# Mutating a minibinder against a PRC-barrel domain-containing protein

The target is a PRC-barrel domain-containing protein from a Chloroflexota bacterium.

Target sequence: MDGNELEEEREVAWLAMPEKAPVLGQSGEEIGRMEELLGDKEDDIFHGIVLKLARGGHKVEVAADRIPKITTRRIYTDLTADELEHLPPIK

Starting binder sequence: SMLKILEKLIKLFKEKGADIRLAIYELEKPVKGKVIPQIGINKMRDGYLIAVVIDIKDGNLLYYLVVGKFVKEKEEAKKISKEWKKLVKNIINQ

Backbone model:
Amino acid sequence: MDGNELEEEREVAWLAMPEKAPVLGQSGEEIGRMEELLGDKEDDIFHGIVLKLARGGHKVEVAADRIPKITTRRIYTDLTADELEHLPPIK
Amino acid sequence: SMLKILEKLIKLFKEKGADIRLAIYELEKPVKGKVIPQIGINKMRDGYLIAVVIDIKDGNLLYYLVVGKFVKEKEEAKKISKEWKKLVKNIINQ
Repeated sequence: MDGNELEEEREVAWLAMPEKAPVLGQSGEEIGRMEELLGDKEDDIFHGIVLKLARGGHKVEVAADRIPKITTRRIYTDLTADELEHLPPIK
Repeated sequence: SMLKILEKLIKLFKEKGADIRLAIYELEKPVKGKVIPQIGINKMRDGYLIAVVIDIKDGNLLYYLVVGKFVKEKEEAKKISKEWKKLVKNIINQ
């Protein structure tokens, strides 16, 4: 039961992204957790994230244009299951 | 008032040709008036998105303003972001 009626999830800018946040795929399934923020703090430009995949445990880069929404609780992507299986791993 | 600040922010961003979305949420506990702006730039495949998220809390309501504007050039995006931060700060601090 996930009756969290006491807390409101709301969209935030990328600098307020929650650390180690769950990352969701296009269908709303948790696909992994945010490992690292990729951004230029001096120029205030968001480039993307390093995602540690729940399935397999390897890491991939997800560009900012694949991340339509960031909230106080999680990161939403438009990645499909097919795309996830074909993303190149990074170290 | 917080609604007056919201009205001025909407007018500002309309004048800047930005895309605007407003949502209203009910807070778990009432708060005194508070405005929390977040302004940054998202790198996109063929340009940059100046992205704004402003929480305006007043009593038991959260007015949630989301603003976006796309530009092709990095330096233009940086200039606009700096300008918007200043203008938003002036509206909030009046």

All structures and binding effects described here are predicted by computation, not measured.

## G40I

G40I, in the binder's second strand, is predicted to diminish binding. The glycine only grazes target W14 and D44, and the mutant cannot be placed reliably, perhaps because a branched side chain lacks room. The starting design remains our template.

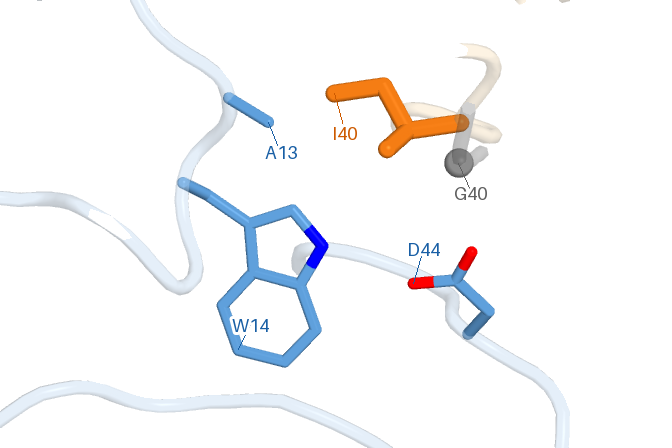
G40I, with the old residue in gray, the new one in orange and target A13, W14 and D44 in blue. In every panel, a dashed line is a polar contact in that particular model; the description keeps to bonds found in a majority of the models.

## D55Y

Predicted binding is reduced by D55Y in strand 3. The aspartate forms a salt bridge with target R10, which a neutral ring cannot replace. That loss may be why the mutant has no dependable binding mode.

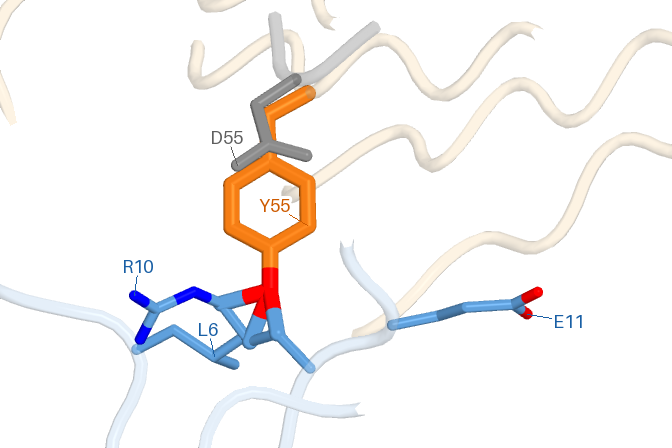
D55Y beside target L6, R10 and E11.

## I39N

With I39N in strand 2, predicted binding is greatly reduced. The isoleucine merely brushes target D44, so its contacts hardly explain why the modelled complex becomes uncertain. Asparagine may support the strand less well than a large hydrophobic residue.

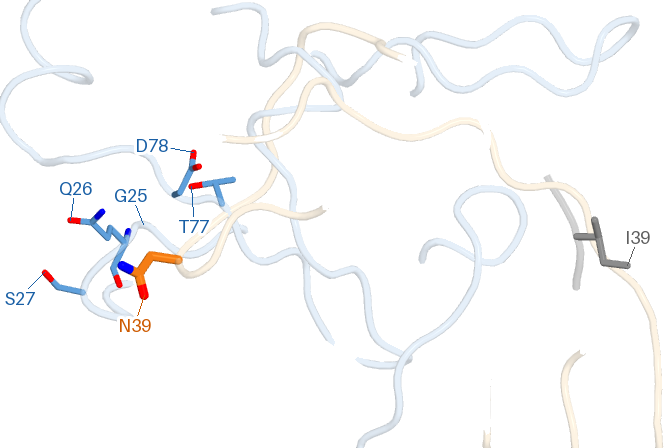
I39N laid onto the template's pose, with target G25, Q26, S27, T77 and D78.

## I41E

I41E is predicted to diminish binding sharply. This strand 2 isoleucine rests against target I45, while its backbone hydrogen-bonds to target W14, D44 and F46. Glutamate leaves no convincing complex, plausibly because it trades hydrophobic packing for a negative charge near target D43 and D44.

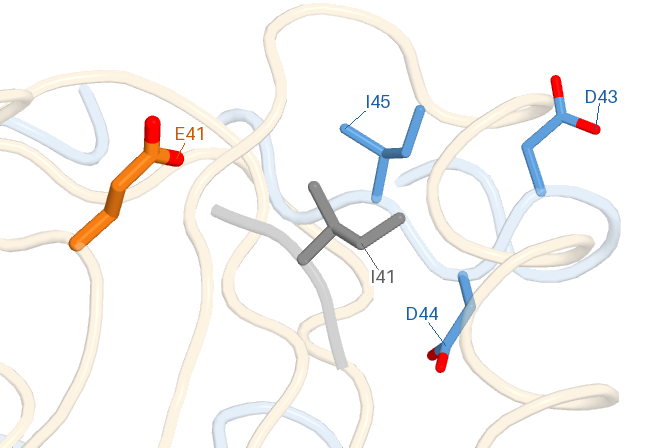
I41E overlaid on the template's pose, near target D43, D44 and I45.

## G68R

G68R, in strand 4, is predicted to boost binding. The glycine has no stable target contact, whereas arginine reaches target E11 to form a salt bridge. That seems to outweigh losing the hydrogen bond between the binder's I41 backbone and target W14. This mutant becomes the template.

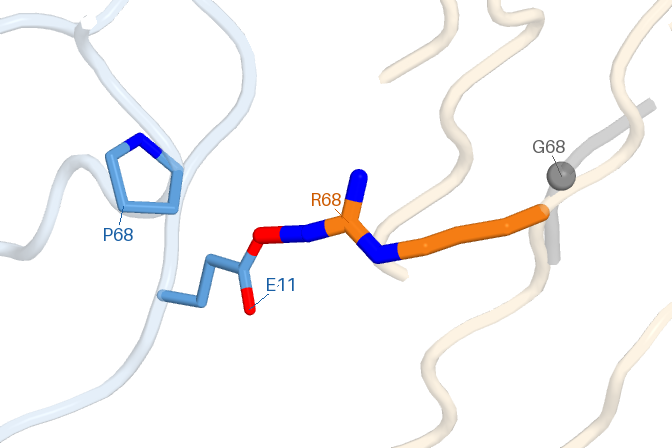
G68R with target E11 and P68.

## I41R, N42I and K85E

Together, I41R, N42I and K85E leave predicted binding much reduced. In the template, strand 2 residues I41 and N42 lie against target I45 and F46, and K85 in helix 2 pairs with target D44. The mutant's placement is unreliable. Disturbed packing or the charge reversal could be responsible, but the three effects cannot be separated.

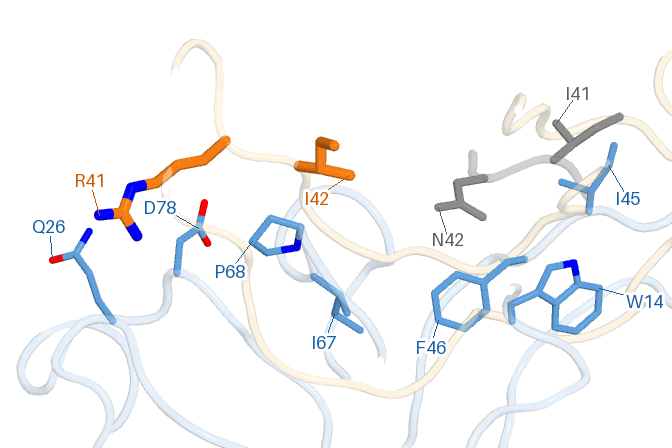
I41R and N42I laid onto the template's pose, with target residues including W14, I45 and F46.

## V53I

Predicted binding is essentially unchanged by V53I in strand 3. Either side chain nestles against target E11 and V12, so the extra carbon apparently adds little. The template keeps valine.

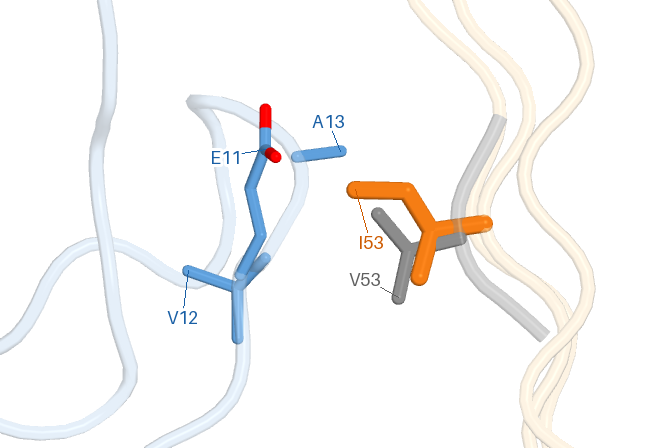
V53I next to target E11, V12 and A13.

## I39Y

With I39Y, predicted binding is greatly improved, and the mutation joins the template. Isoleucine skims target A13 and D44, and tyrosine adds only a glancing contact with target W14, too little to explain the gain. A bulky, strand-friendly residue may steady strand 2, which would also fit the poor showing of asparagine.

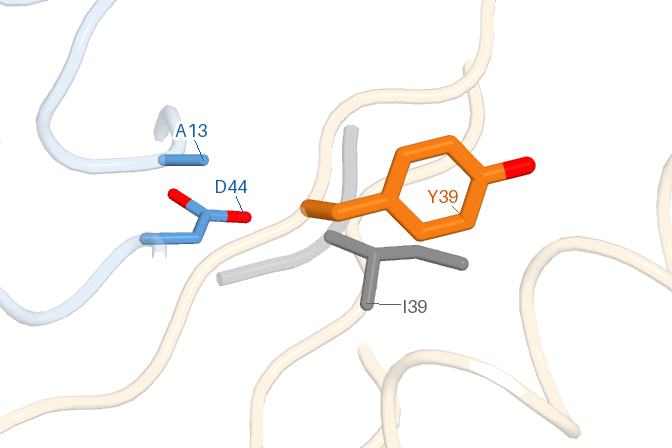
I39Y near target A13 and D44.

## A51H

A51H, in strand 3, is predicted to boost binding. Alanine makes no lasting contact with the target, but histidine lies against target E11 and hydrogen-bonds to it. Giving this acidic residue another polar partner probably accounts for the gain, and the mutation is carried forward.

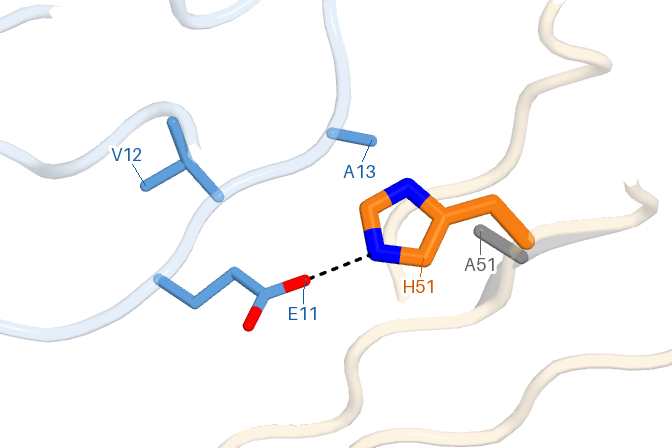
A51H with target E11, V12 and A13.

## K57F

K57F leaves predicted binding about the same. The strand 3 lysine forms a salt bridge with target E7 but also sits near the positive target R10, while phenylalanine engages neither. Removing an attraction and a repulsion may roughly cancel out. Lysine stays.

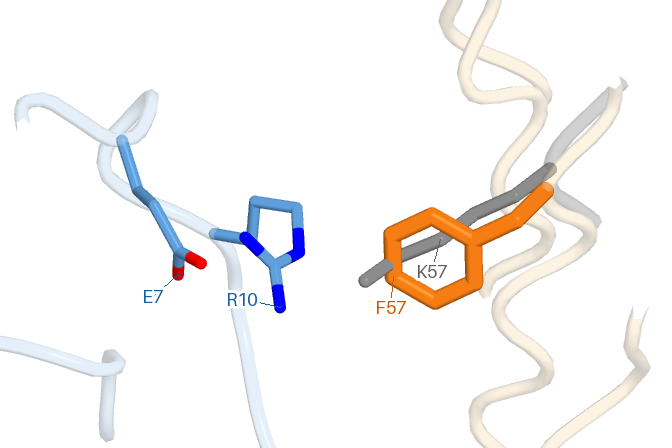
K57F with target E7 and R10.

## R45V

R45V, in the loop after strand 2, is predicted to diminish binding severely. Arginine holds target D65 through a backbone hydrogen bond and a salt bridge, and with valine no trustworthy complex emerges. A short, branched, uncharged side chain may suit neither the loop's shape nor its acidic neighbor.

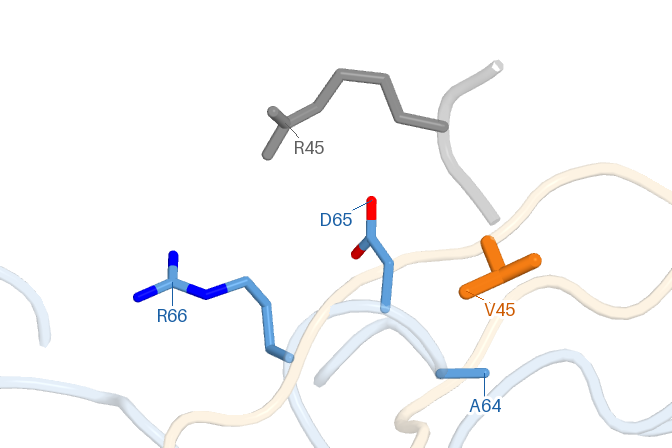
R45V superimposed on the template's pose, beside target A64, D65 and R66.

## R45K

With R45K, predicted binding is effectively unchanged. Lysine keeps the backbone hydrogen bond to target D65 but not the salt bridge. The bridge therefore looks dispensable, and valine's problem is more likely loop geometry or the lack of positive charge. The template retains arginine.

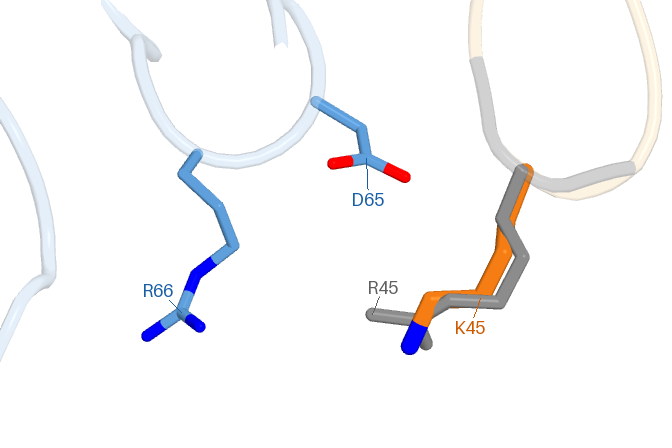
R45K beside target D65 and R66.

## K43Y, Y64S and K85Y

Predicted binding is strongly reduced when K43Y, Y64S and K85Y are combined. In the template, K43 pairs its backbone with that of target F46 and leans on target H47, Y64 in strand 4 covers target R10 and E11, and K85 forms a salt bridge with target D44. The mutant cannot be positioned with confidence, and no single mutation can be blamed.

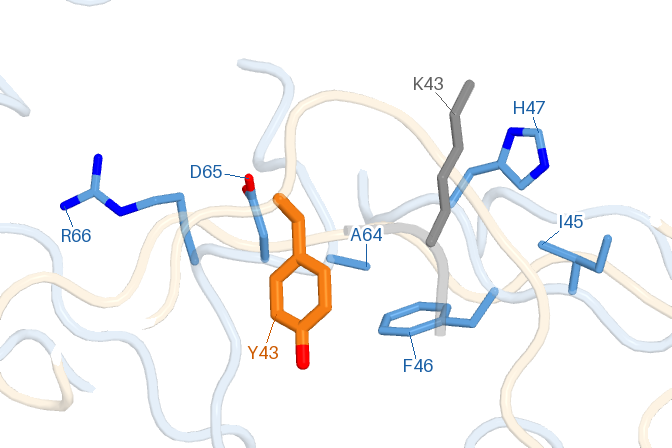
K43Y laid onto the template's pose, with target residues including F46, H47 and D65.

## V53E

V53E is predicted to diminish binding by a wide margin. Valine contacts target V12, whereas glutamate presses against the like-charged target E11. Binder H51 loses its hold on E11, and binder R45 loses its backbone hydrogen bond to target D65. Since isoleucine is tolerated here, charge is a likelier cause than size.

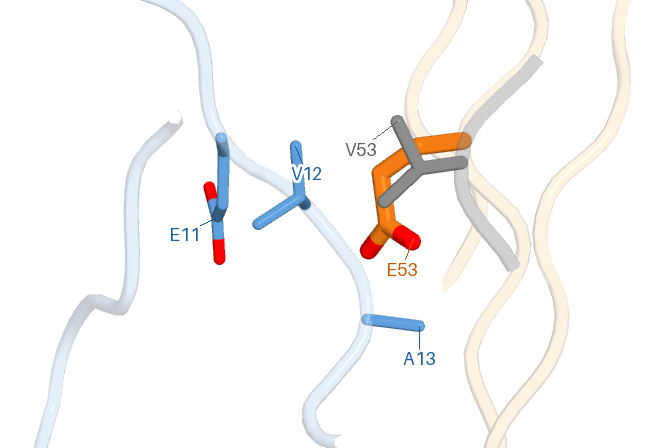
V53E with target E11, V12 and A13.

## Y25R, E26I and Y64N

Predicted binding is improved by Y25R, E26I and Y64N together, and all three enter the template. In strand 1, R25 keeps the tyrosine's contact with target E8 and adds a hydrogen bond to the backbone of target E9. Position 26, previously unengaged, now bonds through its backbone to target E8.

In strand 4, N64 still touches target R10 but swaps packing against target E11 for a hydrogen bond to its backbone. Binder H51 and V53 settle against target A13, with H51 giving up its packing against E11. The added hydrogen bonds may secure this target loop, though no mutation can be credited alone.

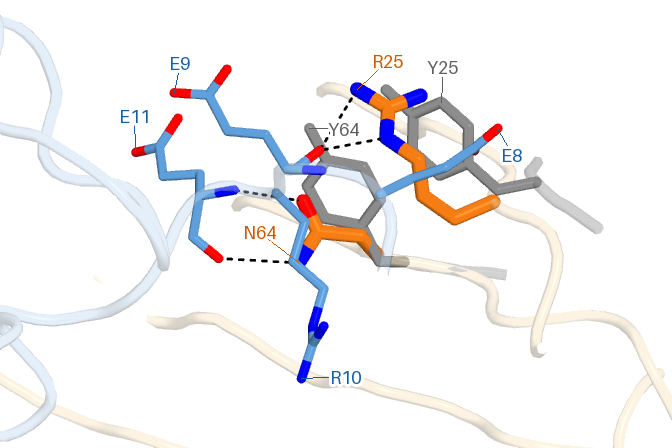
Y25R and Y64N along target E8, E9, R10 and E11.

## V66R

V66R, in strand 4, makes no appreciable difference to predicted binding. Arginine keeps valine's contact with target E11 and adds a salt bridge, and binder V53 also comes against E11. With binder H51 and R68 already serving that glutamate, another partner may be redundant. The template keeps valine.

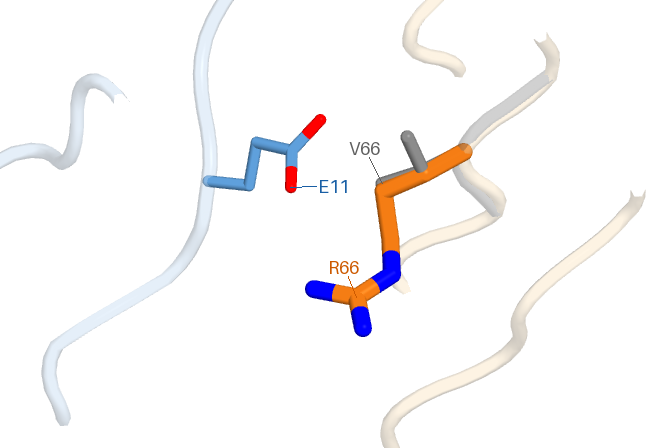
V66R beside target E11.

## The final design and what the target favors

The best design carries Y25R, E26I, I39Y, A51H, Y64N and G68R. Its interface is modelled with confidence, and its predicted binding is greatly improved over the start.

Final binder sequence: SMLKILEKLIKLFKEKGADIRLAIRILEKPVKGKVIPQYGINKMRDGYLIHVVIDIKDGNLLYNLVVRKFVKEKEEAKKISKEWKKLVKNIINQ

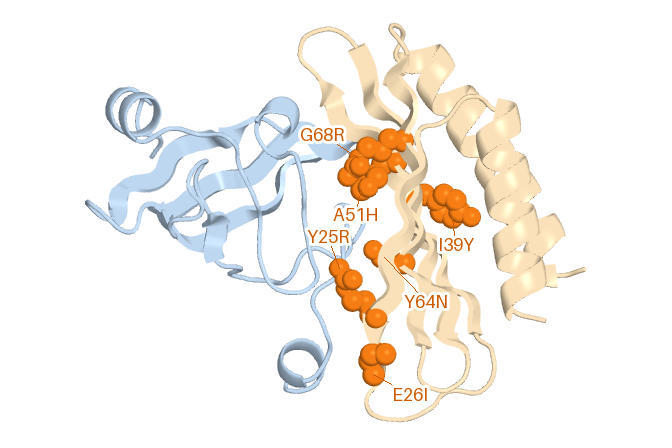
The final complex, with the target in pale blue, the binder in pale orange and side chains that differ from the start as orange spheres.

The predictions favor a binder whose second strand pairs with the backbone of target D44 and F46 through positions 41 and 43. That strand does best with a hydrophobic isoleucine at 41, a small glycine at 40 and a bulky tyrosine at 39. Nearby, arginine or lysine at binder position 45 suits target D65, and binder K78 and K85 meet target D43 and D44.

Along the target loop from E8 to A13, the predictions favor binder H51 and R68 as polar partners for target E11, an acidic D55 opposite target R10, and valine or isoleucine at binder position 53. Binder R25, I26 and N64, favored as a set, add hydrogen bonds to the same loop.

The mutations to avoid are glutamate at binder position 41 or 53, asparagine at 39, isoleucine at 40, valine at 45 and tyrosine at 55. Once target E11 has its partners, a further salt bridge to it is predicted to add little.